Designing a minibinder against a putative nickel-responsive regulator

The surface we are covering on this putative nickel-responsive regulator is a beta sheet with an available edge strand, flanked by a helix and a loop. Our binder has 77 residues. Everything we will see, structures and binding outcomes alike, comes from computed models of the complex, with nothing measured.

The target sequence: MSRIVRFGVSVPRELLEEFDKILKYMGFRDRSKAIQVAMRNLLSEYRWMKDIKGICTGAIIILFDHTVRGLEDMLTHVQHDFTDIITSTMHIHLDEKNCLEIIAVKGESSSIKDLAYKLTTIRGVKQLKIAVVAV

The starting binder: RTPIEEFVDELMRNRTAEAPFYLLDDGREVVIRVRATVEERDGKPHVDTDPDPDPAATLDFIERFGLSLLAEIVANQ

Here is the predicted structure of the unmutated complex.
């Protein structure tokens, strides 16, 4: 039997409102269940990334809110530290808030994972996906 | 040459390109317009694309052509 632990989090109001609107539609009983599913999905993605080794090629794809002050400067600054694995980037304007950036990469899987980790923790980055294969 | 190869040749040569791309949607031909610019960041290409007015067309373009476009840009370096 797993012991239940309680904790609190701070979230943007708009994010929580959107989250709450879809809970019932997606069949979740409450926030706790939905958050547990989100946590398991994050862990599953991390495990997939951990299993890839050696030289890889592919892309990191990020969805972000370009209206967040300083976000684009921070994205560029972080990528500056990984020029040895970045081969090109593509910026796509999706709508008034959302941009998609595709970062083509080639290099050690550990370096690609480091870049992805640093990008995913920047305020305003909504989603990050990694699509690489071993070379 | 493919439409992607032609688009990338124009983009890399002129630093900007605009072209129609044709998709099939349930047997019907749908056209999307793609405009892009490229600049260098740290010696690597950075491409900026304008949004298509139709979000579904933009997503379909990304799904069908996005990685091919990036791969061709890398090959063009």

At the outset, the binder's third strand pairs with the target's edge strand, backbone to backbone, at Thr89 and His91. Its second helix lies over the target's Met90, Ile92, Leu100 and Ile102, while its Asp42 reaches the target's helix at His80. Each candidate is made from the best design so far, which we call the parent.

Candidate 1. In the presence of K44E + Q77E, predicted binding appears diminished. The binder's Lys44 had hydrogen-bonded to the backbone of the target's Thr83 and Ile86 and rested against Thr87, which Gln77 only grazed. The variant has no reliable docked model. Glutamate cannot donate hydrogen bonds to backbone carbonyls as lysine can, a plausible cause, though the mutations are not separated. We keep the starting design.

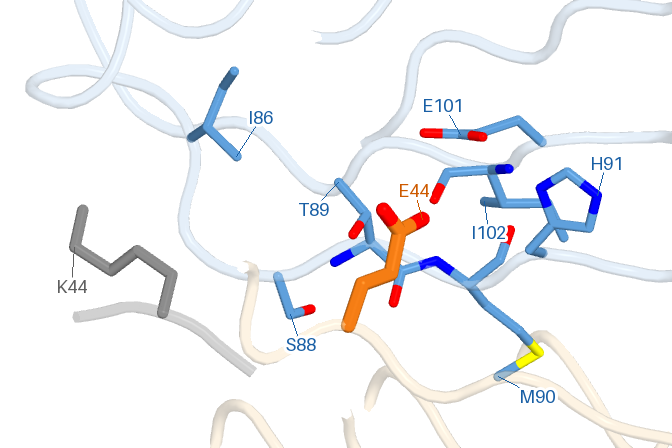
K44E laid onto the parent's pose near target Ile86, Ser88 and Thr89, with the old side chain gray, the new one orange and target residues blue. Throughout, dashed lines are the polar contacts of just the one model drawn; the text follows the consensus of the predictions, so the two can differ.

Candidate 2. Introducing F61W + L67F into the binder raises its predicted affinity. Both sit in the second helix. Leu67 only brushed the target's Ala59, whereas Phe67 lies against target Ile61 and Ile102. The binder's Trp61 just reaches target Ile92, where phenylalanine made no lasting contact, and the strand pairing extends to target His93. Larger side chains probably cover this hydrophobic face better, and the pair becomes our parent.

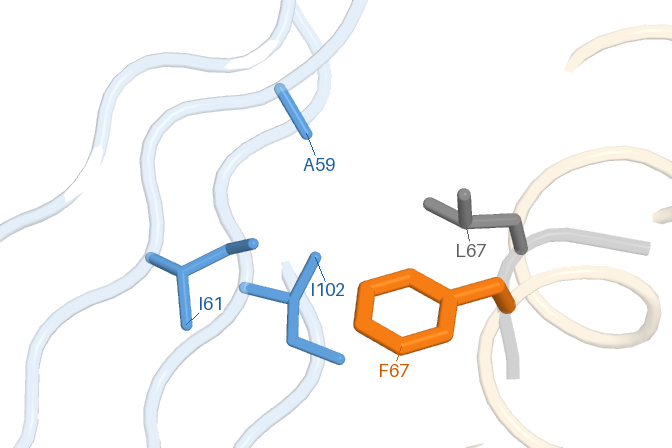
L67F with target Ala59, Ile61 and Ile102.

Candidate 3. Benchmarked against the parent, the L69F variant ranks lower for predicted binding. Either side chain at this helix position meets the target's Met90, but the binder's Thr49 now loses its contact with Met90 and its side-chain hydrogen bond to the His91 backbone. The ring may crowd the neighboring strand, and we keep leucine.

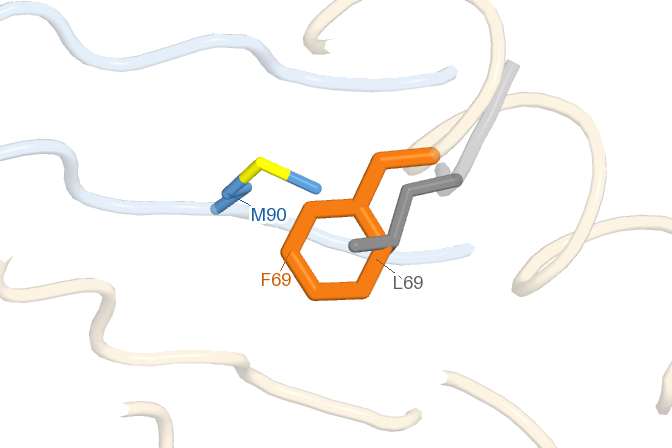
L69F with target Met90.

Candidate 4. Variant T49L + W61F is predicted to be affinity-lowering. On the binder's strand, Leu49 preserves the backbone pairing and trades target Met90 for Ile92, but has no hydroxyl to bond to the His91 backbone. Phe61 gives up tryptophan's light touch on Ile92. Either loss could matter, and the parent stays.

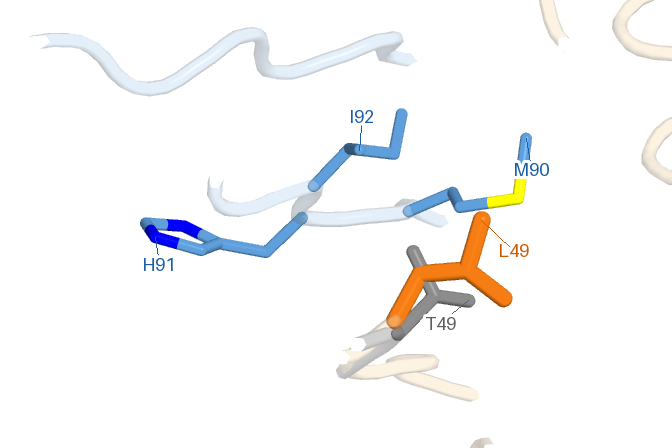
T49L with target Met90, His91 and Ile92.

Candidate 5. The binder with L70M roughly matches the parent in predicted binding. Leu70 sits in the helix against the target's Ser88, Met90, Ile102 and Ala104; methionine keeps these and adds Thr89. This patch seems to accept either flexible or branched hydrophobic bulk. With no clear gain, we retain leucine.

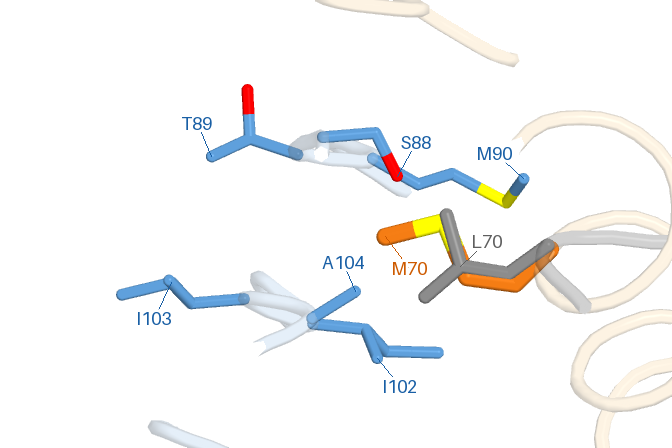
L70M with target Ser88, Thr89, Met90, Ile102 and Ala104.

Candidate 6. With V47G + D48E present, predicted binding appears greatly diminished, and the complex cannot be modelled with confidence. The binder's Val47 had paired with target Thr89 and His91 and leaned on Met90, while Asp48 hydrogen-bonded to His93. Glycine removes a packing side chain and favors strands much less than valine, so it may loosen the pairing. We carry neither mutation forward.

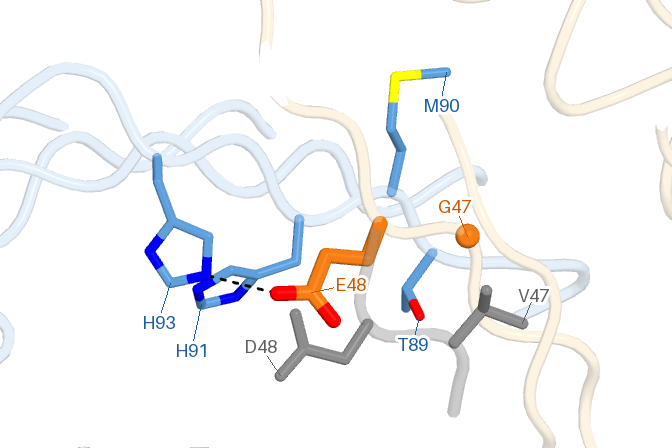
V47G + D48E with target Thr89, Met90, His91 and His93.

Candidate 7. Introducing R41E + I62V leaves predicted affinity about where it was. In the binder's helix, Val62 still covers target Ile92 and Leu100, and nearby Leu59 gains target Leu94. Meanwhile, Glu41 loses arginine's faint contact with target Thr76, and the binder's Asp42 lets go of His80 and Thr83. Gains and losses may cancel, and the parent is unchanged.

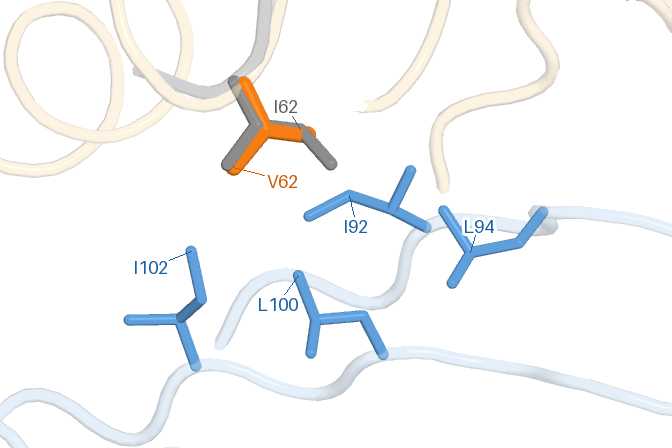
I62V with target Ile92, Leu94, Leu100 and Ile102.

Candidate 8. Set against the parent, L69S ranks far lower for predicted binding and yields no dependable pose. A small polar serine presumably cannot cover the target's Met90 as leucine did. Recall that phenylalanine also fared worse here, which suggests a need for both hydrophobicity and the proper size. Leu69 stays.

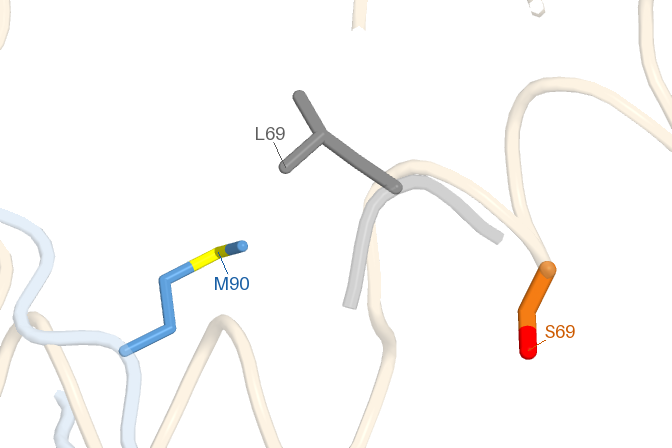
L69S laid onto the parent's pose beside target Met90.

Candidate 9. Variant P51L is predicted to be roughly affinity-preserving. At this end of the binder's strand, leucine rests on target Ile92 just as the parent's proline does, so one nonpolar contact replaces another. The binder's Thr49 loses its side-chain contacts with Met90 and His91, without an evident cost. We keep proline.

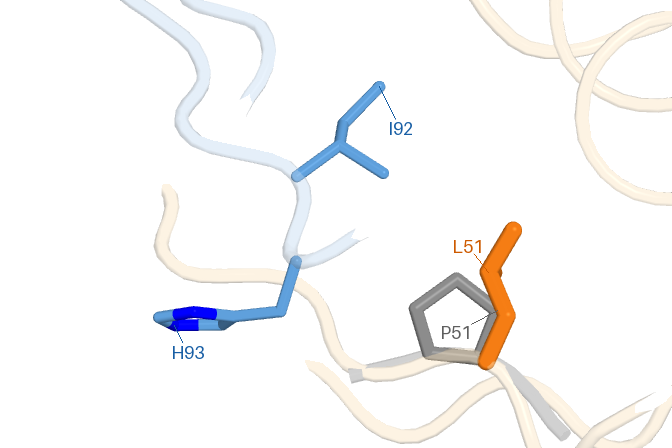
P51L with target Ile92 and His93.

Candidate 10. The binder with H46S + T49S is predicted to underperform the parent by a wide margin, with no trustworthy placement on the target. His46 had hydrogen-bonded to target Thr89, and Thr49 had joined the pairing at His91 and His93 while touching Met90. Serine retains a hydroxyl, but offers less packing and a weaker strand preference than threonine. Trimming both positions may undermine the strand, so we discard the pair.

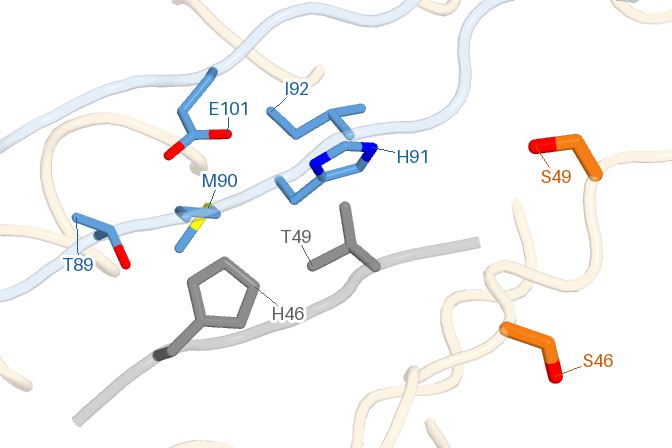
H46S + T49S laid onto the parent's pose, with target Thr89, Met90, His91 and Ile92.

Candidate 11. In the presence of D48E + F67L, predicted binding appears essentially unaffected. The binder's Glu48 leans on target His91 instead of bonding to His93, and Leu67 loses phenylalanine's contacts with target Ile61 and Ile102. The contacts do not explain why this costs so little. We keep the parent, noting that tolerance of D48E points toward glycine as the trouble in candidate 6.

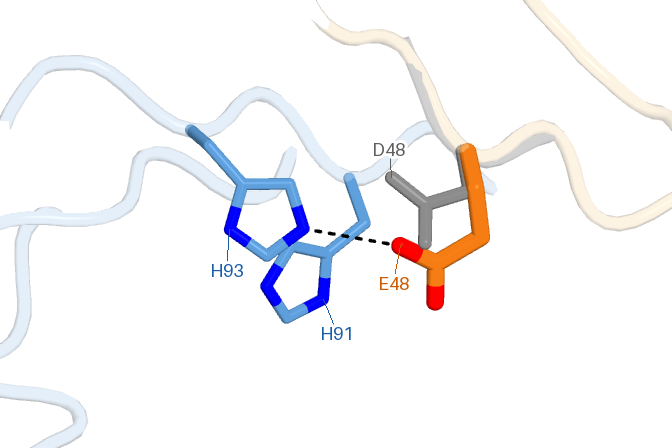
D48E with target His91 and His93.

Candidate 12. Introducing D50W + I62V raises the binder's predicted affinity. On the strand, Asp50 hardly reached target His93; tryptophan both lies against it and hydrogen-bonds to it, as an indole ring with its NH group can. Val62 keeps target Ile92 and Leu100, while the binder's Leu59 and Trp61 settle onto Leu94 and Ile92, respectively. Trp50 is an attractive explanation, but it is not tested alone. Both mutations enter the new parent.

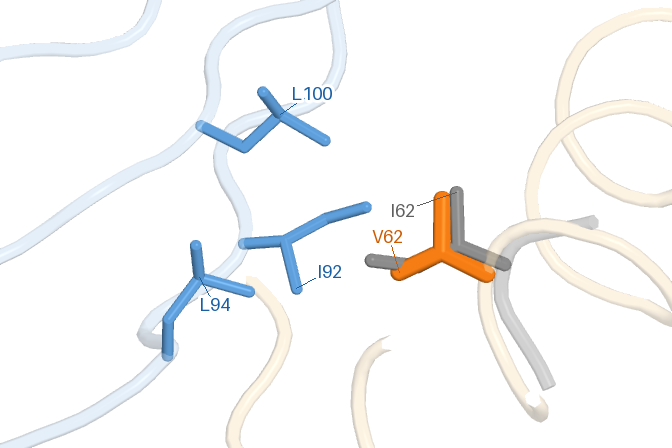
I62V with target Ile92, Leu94 and Leu100.

Candidate 13. Compared with this parent, W61F + I73V ranks lower for predicted binding. Both mutations shrink helix side chains. Phe61 still meets target Ile92, while Val73 skims Ser88 and no longer reaches Met90. The binder gains contacts with His91, but loses the Trp50 hydrogen bond to His93 and the Leu59 contact with Leu94. A less well-filled helix face may shift the fit, and we keep the parent.

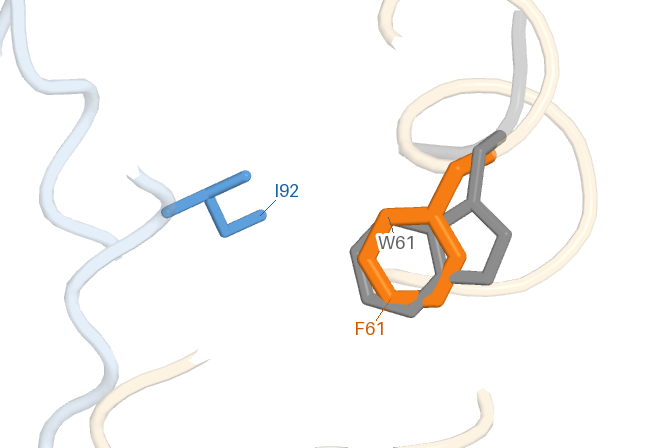
W61F with target Ile92.

Candidate 14. Variant H46Y is predicted to be affinity-enhancing. The binder's His46 offered a hydrogen bond to target Thr89; tyrosine lies across Thr89 and His91 and hydrogen-bonds to His91. A longer aromatic with a polar tip seems to suit this polar side of the strand, even though the binder's Trp61 slips off Ile92 and its Thr49 moves from Met90 to Ile92. Here we can credit a single mutation, and it joins the parent.

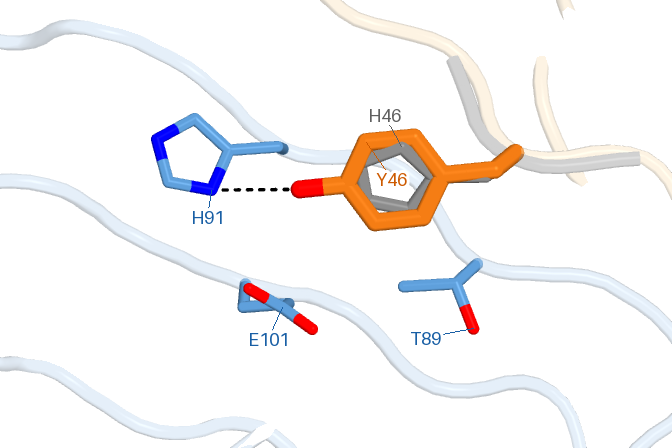
H46Y with target Thr89, His91 and Glu101.

Candidate 15. The binder with T49A + T58I underperforms the parent in the predictions. Ala49 maintains the backbone pairing but loses threonine's side-chain bond to the target's His91 backbone and its contact with Ile92. In the helix, Ile58 meets target Leu94 as threonine did. The losses at position 49 offer the more visible explanation, and neither mutation is kept.

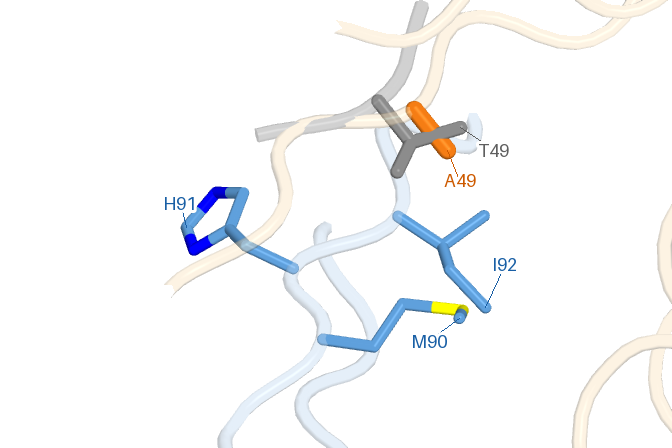
T49A with target Met90, His91 and Ile92.

Candidate 16. With V30I, predicted binding appears little changed. This position is in the binder's second strand, and neither side chain makes lasting contact with the target. A conservative swap away from the interface plausibly matters little, so valine remains.

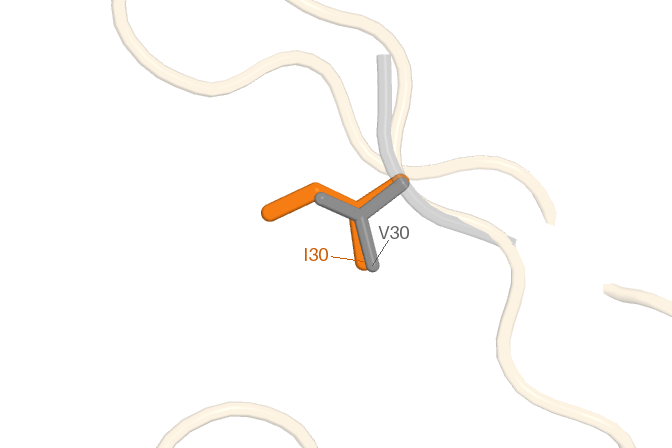
V30I, with no target residue close enough to be drawn.

Candidate 17. Introducing T58I + V74I lowers the binder's predicted affinity. Ile58 again keeps target Leu94, while at the helix's other end Ile74 moves from valine's partner, target Thr87, to Ser88 and Ala104. The contacts give no clear reason for the decline. T58I is shared with candidate 15, so it may contribute to both results. The parent stays.

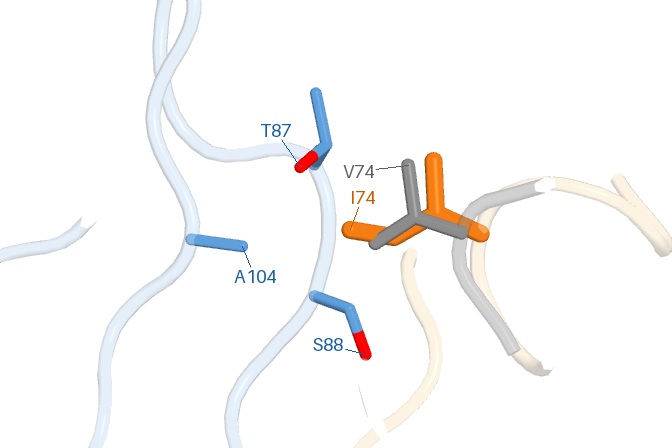
V74I with target Thr87, Ser88 and Ala104.

Candidate 18. Benchmarked against the parent, P51M ranks lower for predicted binding. Methionine only glances off target Ile92, where proline sat firmly. The binder's Tyr46 gains a hydrogen bond to target Glu101, but Thr49 loses its side-chain bond to the His91 backbone. Since leucine held Ile92 and was tolerated in an earlier parent, weaker packing seems a likelier cause than loss of proline's rigidity. We keep Pro51.

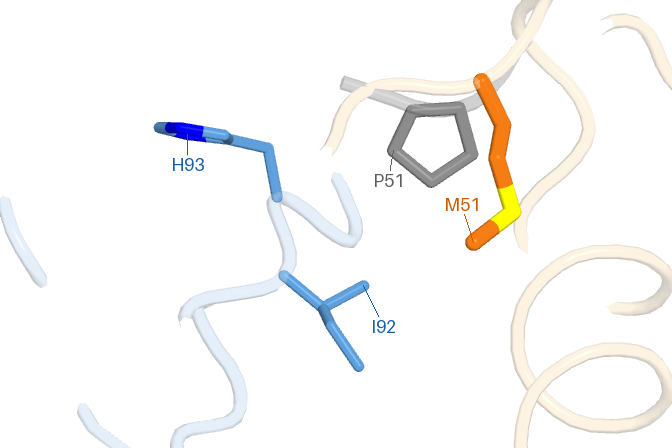
P51M with target Ile92 and His93.

Our best design is therefore candidate 14, carrying H46Y + D50W + F61W + I62V + L67F. It has a confidently modelled interface and ranks far above the start in predicted binding.

Its sequence: RTPIEEFVDELMRNRTAEAPFYLLDDGREVVIRVRATVEERDGKPYVDTWPDPDPAATLDWVERFGFSLLAEIVANQ

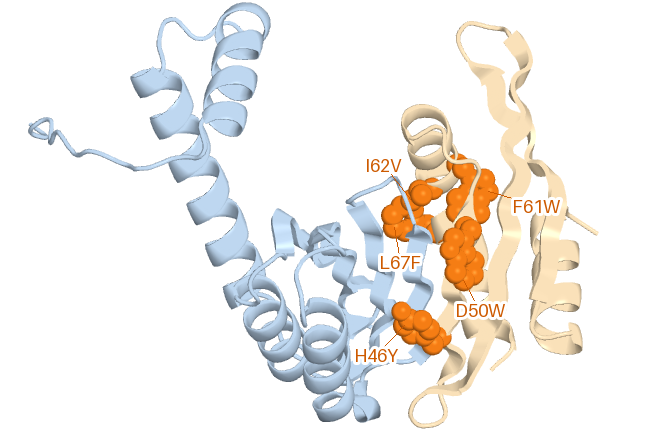
The final complex, with the target pale blue, the binder pale orange and side chains that differ from the start as orange spheres.

So what does this target want? The predictions favor a binder strand paired along the target's Thr89 to His93. On the binder, that means strand-friendly Val47 and Thr49, aromatics that can hydrogen-bond at positions 46 and 50, facing the target's histidines, and proline or perhaps leucine at 51. At the strand's entrance, they favor keeping the donor Lys44 near the target's backbone.

In the binder's helix, they favor hydrophobic side chains of fitting size: Leu69 on target Met90, leucine or methionine at 70, and valine or isoleucine at 62 over target Ile92 and Leu100. Trp61 and Phe67 arrive together, but reverting position 67 alongside D48E is tolerated, while both candidates reverting 61 fare worse.

The clearest things to avoid are serine or phenylalanine at 69 and methionine at 51. The predictions also argue against glycine or serine in the pairing strand, replacing Thr49, glutamate at 44 and isoleucine at 58, though these warnings rest on combined mutations.